Testing replacements in a nanobody against a Sphingomonas DUF4402 protein

The target is a DUF4402 domain-containing protein from Sphingomonas, and the sequence shown may be a single domain of it.

Target: MPRRFITSCPRTCVGAATVLCALLASTSASATAVAGAASVTIVAPVIAREEAPLAFGSIDSSSSGVVLTVNPDGTTRCSRAASCTGRASPAIFALTGTAGERVGVTVTDHATLSSAAGDSLQVALTLGSPQLDLIAGKARVAIGGEIIVPAGQAPGGYHGAFHVDVDYQ

Starting nanobody, numbered sequentially along the chain: EVQLVESGGGLVQPGGSLRLSCAASGGTFRIRTMGWFRQAPGKEREFVAAIMLNLDQTAYADSVKGRFTISADNSKNTAYLQMNSLKPEDTAVYYCAKSTGGYNWDWGQGTLVTVSS

Folding the sequences together gives this model.
Amino acid sequence: MPRRFITSCPRTCVGAATVLCALLASTSASATAVAGAASVTIVAPVIAREEAPLAFGSIDSSSSGVVLTVNPDGTTRCSRAASCTGRASPAIFALTGTAGERVGVTVTDHATLSSAAGDSLQVALTLGSPQLDLIAGKARVAIGGEIIVPAGQAPGGYHGAFHVDVDYQ
Amino acid sequence: EVQLVESGGGLVQPGGSLRLSCAASGGTFRIRTMGWFRQAPGKEREFVAAIMLNLDQTAYADSVKGRFTISADNSKNTAYLQMNSLKPEDTAVYYCAKSTGGYNWDWGQGTLVTVSS
Repeated sequence: MPRRFITSCPRTCVGAATVLCALLASTSASATAVAGAASVTIVAPVIAREEAPLAFGSIDSSSSGVVLTVNPDGTTRCSRAASCTGRASPAIFALTGTAGERVGVTVTDHATLSSAAGDSLQVALTLGSPQLDLIAGKARVAIGGEIIVPAGQAPGGYHGAFHVDVDYQ
Repeated sequence: EVQLVESGGGLVQPGGSLRLSCAASGGTFRIRTMGWFRQAPGKEREFVAAIMLNLDQTAYADSVKGRFTISADNSKNTAYLQMNSLKPEDTAVYYCAKSTGGYNWDWGQGTLVTVSS
């Protein structure tokens, strides 16, 4: 193990010991210099793409008011099962950004759905997860909703929009 | 967690009136919708009425439309059900319910309403 215990000078190397001490003094001047490190992370913009809209299917309120809940996990609850038909599903947004980073998500509290005739309904929106990790630079956010449809609501297709905000944390 | 406390149930004659109250307290979630369901003996729980807090949008079961009125005091997180022209068929345990927007309904303990002569 000769190299890690070369701390002692042999007696036969007095001149070598003096030269070694001088070299150590020279290396002491070099030992006052230390390498520093610097780093920065440049993040990609978060891009959100809608993969699925928030959908409530078809609701028959002709004989009774209806409350329909679409949960972010895809489950649904209708106050009168016979009144709720068709596909009801949460909105899904695909997020892309810098892998390993965390994003915060917010959504507007309510959305207004309107028909061509100008009738309206309100939807209470619910976010599945307010914070998400970008696994391999990707995540999905689900948005559910709850709608209350009065008895005798005007028939027709009702549509609207809502806002989703995503920011690095 | 949010606690729901119902009050105002009781015995009333046909044609009479009752007012149910449901106060929500505790919890950190913002309550979006409040309402009532009812369960008569031997029957499944059925929807009665709901209101979106802050938006004054309501829905009623057809069997109670025109007789029952749901309202809310958002400053107290309290919903009210005014029940007029009560019929024997309205006899049930009335459960207050809440929703935080897209999640399952949560229930109170219930209050008994009996309509009989």

All structures and effects described here come from computation, and none has been measured in an experiment.

The first round makes M52A and L55E in CDR2, and the pair is disfavored by the calculation. In the starting design, M52 rests against the target's Q122, I147 and I148, and L55 against its H110 and Q122. The variant cannot be placed reliably on the target. Shortening one nonpolar side chain and charging the other probably weakens this patch, though their effects cannot be separated. The starting design remains the running best.

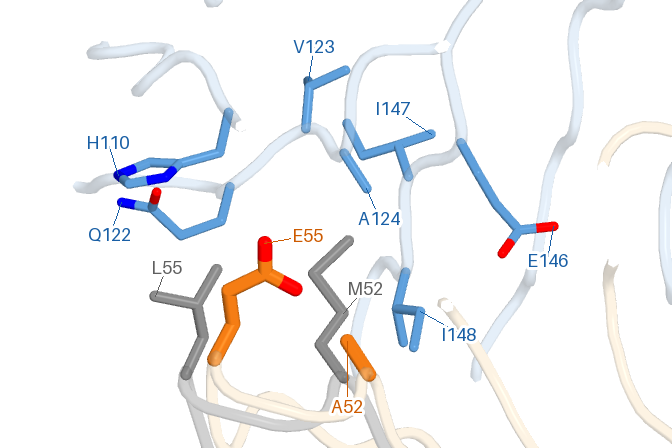
M52A and L55E near the target's H110, Q122, I147 and I148, with old side chains in gray, new ones in orange and target residues in blue. In every panel, a dashed line is a polar contact in that particular model; the text counts only contacts that most of the models share.

Round two tries R32T in CDR1, which is expected to hurt. The binder's R32 hydrogen bonds to the backbone of target residues D109 and L125 and lies against A124. With threonine, the model finds no dependable binding position. A short polar side chain may be unable either to reach that backbone or to cover A124, and the replacement is dropped.

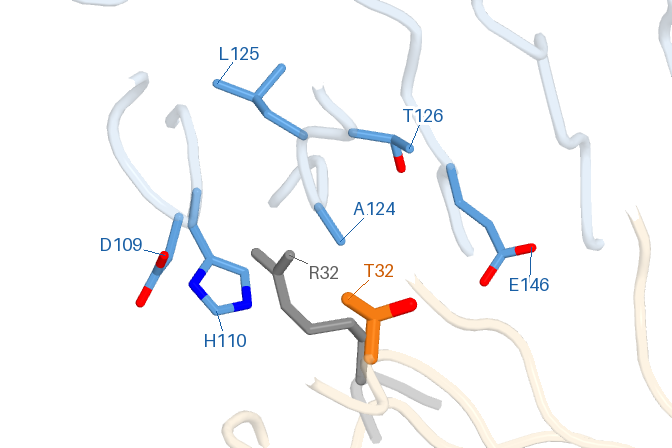
R32T with the target's D109, A124 and L125.

Next come S99A and N104L in CDR3, and the calculation disfavors them. The binder's S99 donates a hydrogen bond to E146 on a target strand, while N104 only grazes the target's R77. Both replacements remove a polar group beside a target charge, which may be the cost, but the resulting complex is too uncertain to show it. Neither is kept.

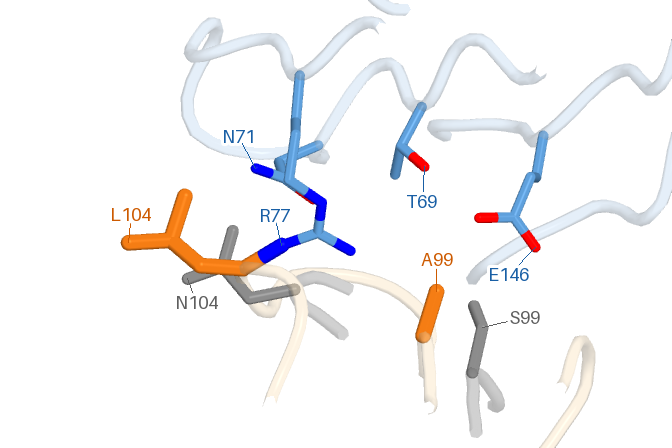
S99A and N104L with the target's T69, N71, R77 and E146.

Round four combines T33Y in CDR1 with G102Y in CDR3, a pairing expected to hurt. T33 also hydrogen bonds to the target's E146, and G102 sits at the fringe of its T69 and N71. No trustworthy arrangement emerges with the tyrosines. Either ring could crowd a space that held a small residue, and the running best is unchanged.

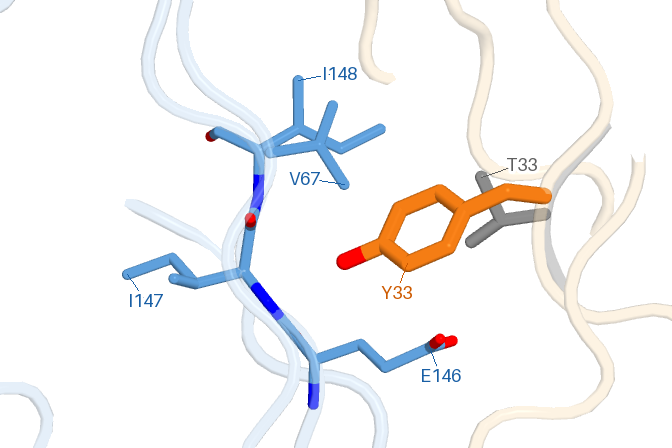
T33Y with the target's V67, E146, I147 and I148.

In round five, G101N in CDR3 is neutral in the calculation. The backbone of G101 hydrogen bonds to the target's T126, whereas the asparagine makes no consistent contact. The backbone bond from the binder's Y103 to the target's N71 disappears too. These losses carry no clear penalty, which suggests the design depends little on either bond. Glycine stays.

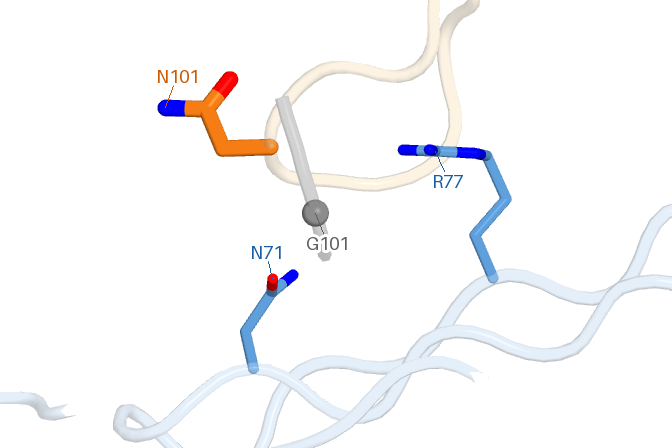
G101N near the target's N71 and R77, with the old binder superimposed on the new pose.

Round six brings R32N together with S99H, and the result is disfavored. The binder gives up the arginine that reaches the target's D109 and L125 backbone, along with the serine that bonds to E146, and its placement becomes uncertain. Asparagine is short and polar like the threonine tried at position 32, so it may share that weakness, although the bulkier histidine could also be responsible. Both are discarded.

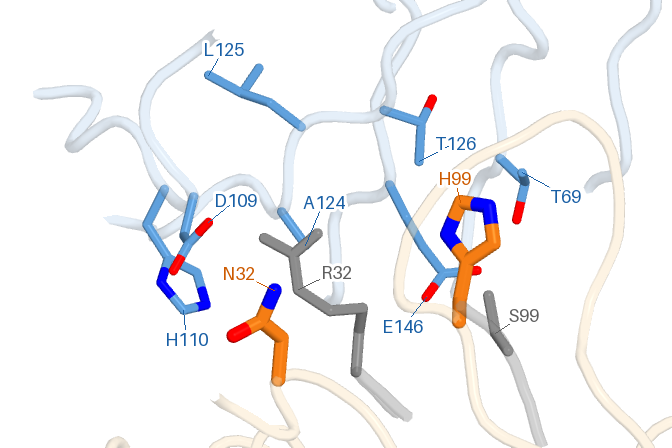
R32N and S99H with the target's D109, A124, L125 and E146.

T33D and N104A, in round seven, are expected to hurt. Aspartate puts a negative charge where T33 donated a hydrogen bond to the target's negatively charged E146, while alanine removes only a marginal contact with R77. Repulsion is a plausible explanation, but with no reliable complex and two replacements at once it remains an inference. The starting design stands.

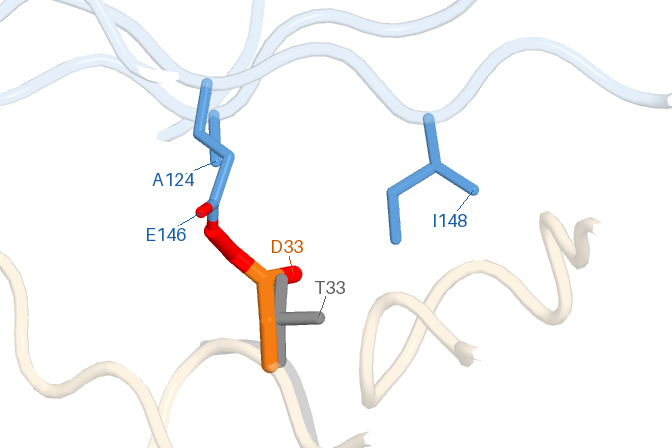
T33D with the target's A124, E146 and I148.

Round eight pairs S99G with G101N, and the calculation shows little change. The original residues bond to the target's E146 and T126, respectively, and the variant's position is too uncertain to say what takes their place. Glycine has no hydroxyl, so the tie cautions against treating the S99 bond as essential. The pair is not carried forward.

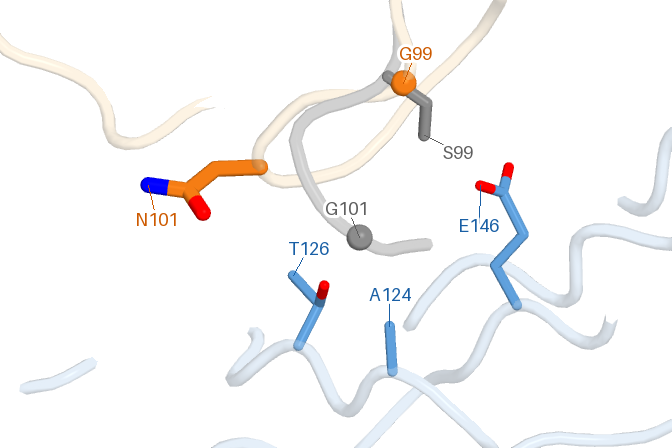
G101N and S99G near the target's A124, T126 and E146, with the variant superimposed on the earlier design's pose.

Round nine makes R32L in CDR1 and N54G in CDR2, which the calculation strongly favors. Leucine lies across A124, T126 and E146 on the target's strands. The binder's R30 takes over the hydrogen bonds that R32 made to the D109 and L125 backbone, and it now leans against D109, although its salt bridge to that residue is lost here. The binder's Q57 also loses a bond to the target's I148 backbone.

The likely lesson is that position 32 suits a nonpolar side chain that covers the strand surface while a neighbor supplies the hydrogen bonds. Position 54 has no lasting target contact before or after, but glycine could alter the loop's shape, so leucine cannot take sole credit. This variant becomes the running best.

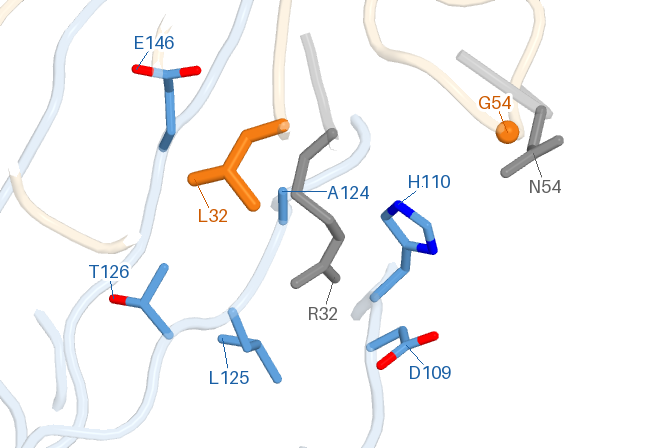
R32L and N54G with the target's D109, A124, L125, T126 and E146.

Round ten tests T33S alone, and it is expected to help. Serine keeps the hydrogen bond to the target's E146, and the binder's Q57 regains its bond to the I148 backbone. Shedding a methyl group may let the surfaces settle together more easily. That fits the earlier results with tyrosine and aspartate, and points to a small, neutral hydrogen bond donor here. S33 joins the running best.

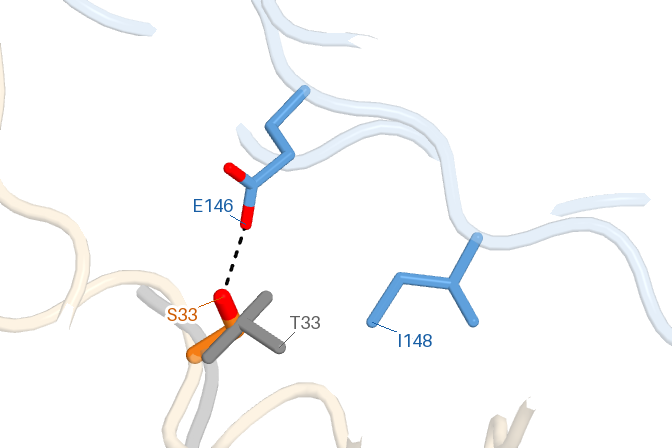
T33S with the target's E146 and I148.

In round eleven, the CDR2 replacements I51T and L53T are disfavored. Before and after, position 51 only brushes the target's I148 and position 53 its H110. Elsewhere, the binder's M52 loses contact with the target's A124, while Y103 gains one with T75. The direct contacts explain little, though the larger nonpolar residues may help support CDR2. The running best keeps I51 and L53.

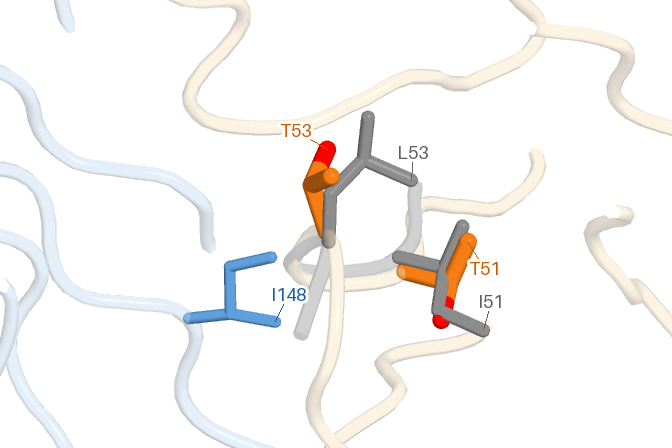
I51T and L53T with the target's I148.

Round twelve introduces G102V and N104D in CDR3, and the calculation favors the pair. Valine retains glycine's faint contact with the target's N71 and P72 and extends it to T126 and L127. Aspartate lies lightly against N71 and R77, where its negative charge could complement the arginine. The binder's W105 gains a hydrogen bond to the target's T69, and framework residue F37 comes against S79. The benefit may reflect a better seating of the whole loop, and both replacements are carried forward.

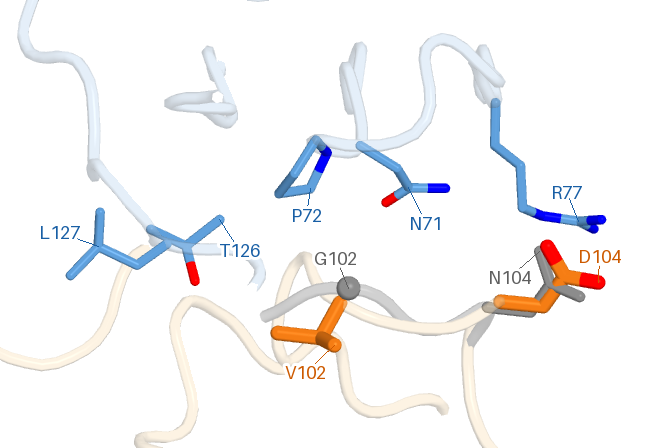
G102V and N104D with the target's N71, P72, R77, T126 and L127.

A50Y and A59W, the CDR2 replacements of round thirteen, are expected to hurt badly. A50 lies just within reach of the target's V67 and I148, and A59 sits against G65 in a target loop. With the two aromatic residues, no credible complex is predicted. The alanines probably allow a close approach that one or both rings obstruct, and they are retained.

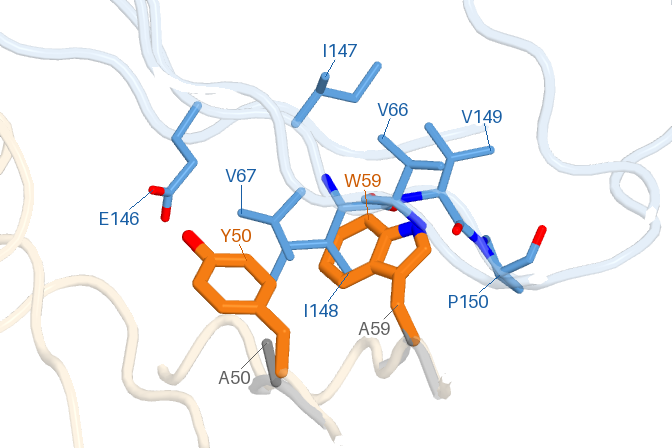
A59W and A50Y near the target's V66, V67, I148 and P150, with the variant superimposed on the earlier design's pose.

Round fourteen combines R30N in CDR1 with G101N, and the calculation strongly disfavors it. In the running best, R30 bonds to the target's D109 and L125 backbone and again forms a salt bridge with D109. Asparagine, shorter and uncharged, holds none of these contacts. Position 101 touches the target only lightly in either form, but the binder's W105 loses its bond to T69, and both W105 and F37 leave the target's S79. A new backbone bond from framework residue Y60 to the target's S64 does not compensate.

Since G101N was neutral earlier, losing the arginine is the likelier cause. That test used a different CDR3, however, so the attribution is not certain. Neither replacement is kept.

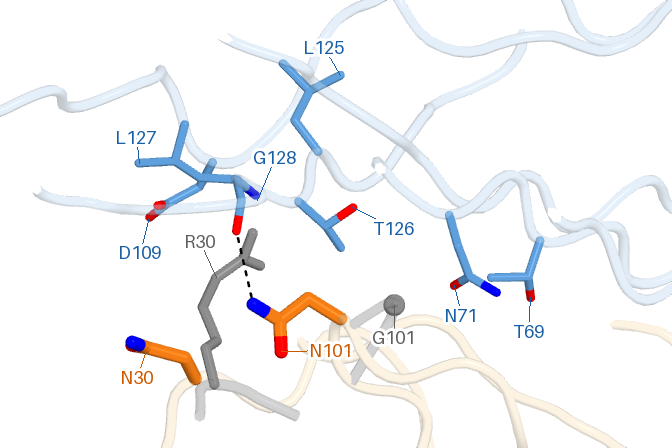
R30N and G101N with the target's N71, D109, L125 and T126.

In round fifteen, Q57E in CDR2 is expected to hurt. Glutamine rests against the target's I148 and hydrogen bonds to its backbone, whereas glutamate contacts Q122 instead. The binder's M52 picks up a contact with the target's H110. Glutamate is about the size of glutamine but cannot donate a side-chain hydrogen bond, and its charge may sit poorly beside I148. Q57 remains.

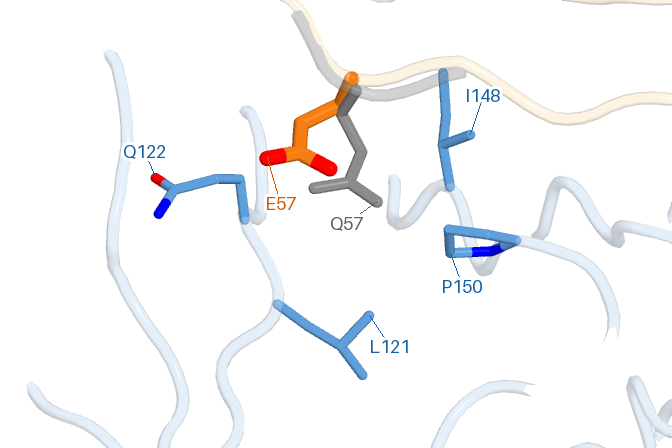
Q57E with the target's L121, Q122, I148 and P150.

Round sixteen makes M52R and L53M in CDR2, and this variant is favored. Methionine at 52 lay along the target's Q122, V123, A124 and I148. Arginine keeps contact with A124 and I148, and adds a salt bridge to E146 and a hydrogen bond to its backbone. Its long stem can cover nonpolar surface while its tip meets the charge, which probably explains the gain, although it is not tested alone. M53 makes no regular target contact, where leucine had skimmed H110.

The binder's L55 loses contact with the target's Q122, and Q57 lets go of I148, so the Q57 backbone contact is evidently dispensable in this setting. Both replacements enter the running best.

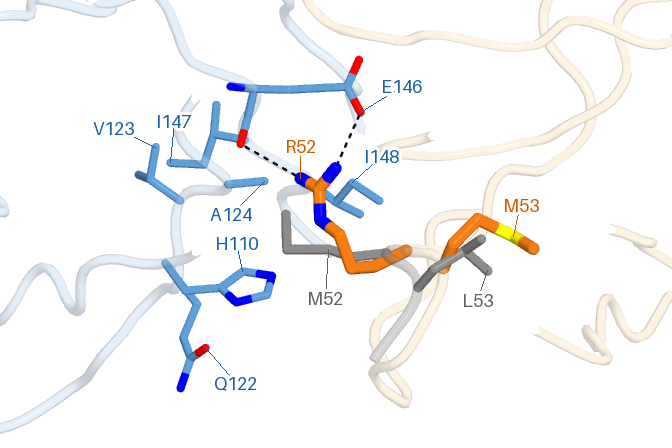
M52R and L53M with the target's Q122, V123, A124, E146 and I148.

Round seventeen tries F29S in CDR1 and T58Y in CDR2, with no clear effect in the calculation. Serine gives up a slight contact between F29 and the target's G128, while tyrosine, like threonine, stays at the margin of I148 and P150. The binder's D62 loses a backbone bond to the target's S64. Both replaced positions appear peripheral, and the running best is left as it is.

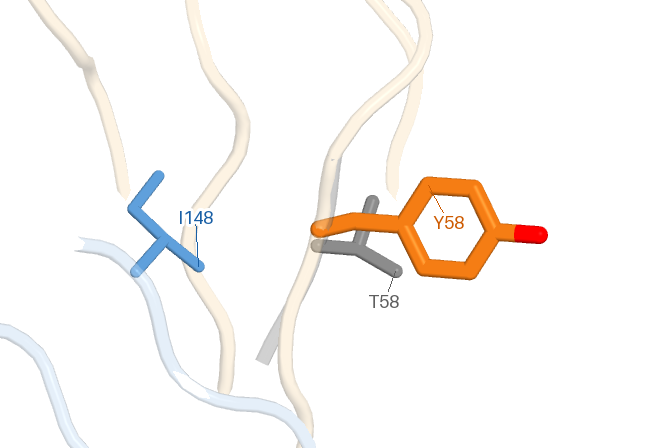
T58Y with the target's I148.

The best design overall is the one from round sixteen, carrying R32L, T33S, M52R, L53M, N54G, G102V and N104D. The calculation strongly favors it over the start and models its interface with confidence.

Final nanobody: EVQLVESGGGLVQPGGSLRLSCAASGGTFRILSMGWFRQAPGKEREFVAAIRMGLDQTAYADSVKGRFTISADNSKNTAYLQMNSLKPEDTAVYYCAKSTGVYDWDWGQGTLVTVSS

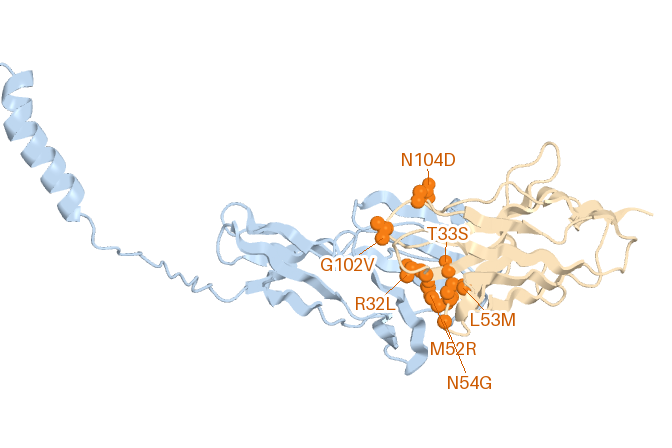
The final complex, with the target in pale blue, the binder in pale orange and the side chains that differ from the start as orange spheres.

The predictions favor a binder that surrounds the target's E146 with complementary groups: a small hydroxyl side chain at 33, another at 99, where the evidence is weaker, and an arginine at 52 that also covers A124 and I148. Beside them, they favor nonpolar leucine at 32 over the target's A124, and a long, positive arginine at 30 reaching D109 and the L125 backbone.

On the other side of the final modelled interface, the binder's D104 forms a salt bridge with the target's R77, and W105 spreads across V67, T69, R77, C78 and S79. Framework residues F37 and F47 add aromatic contact at S79, and the binder's A59, Y60 and D62 meet the target loop from S63 to G65. Most of these residues are never varied, so their importance is inferred from the structure.

The predictions argue against short polar residues at binder positions 30 and 32, negative charge at 33 or 57, bulky rings at 33, 50 or 59, and thinning the nonpolar side chains of CDR2. Most of these warnings rest on paired replacements, and only those against threonine at 32 and glutamate at 57 come from a replacement tested alone.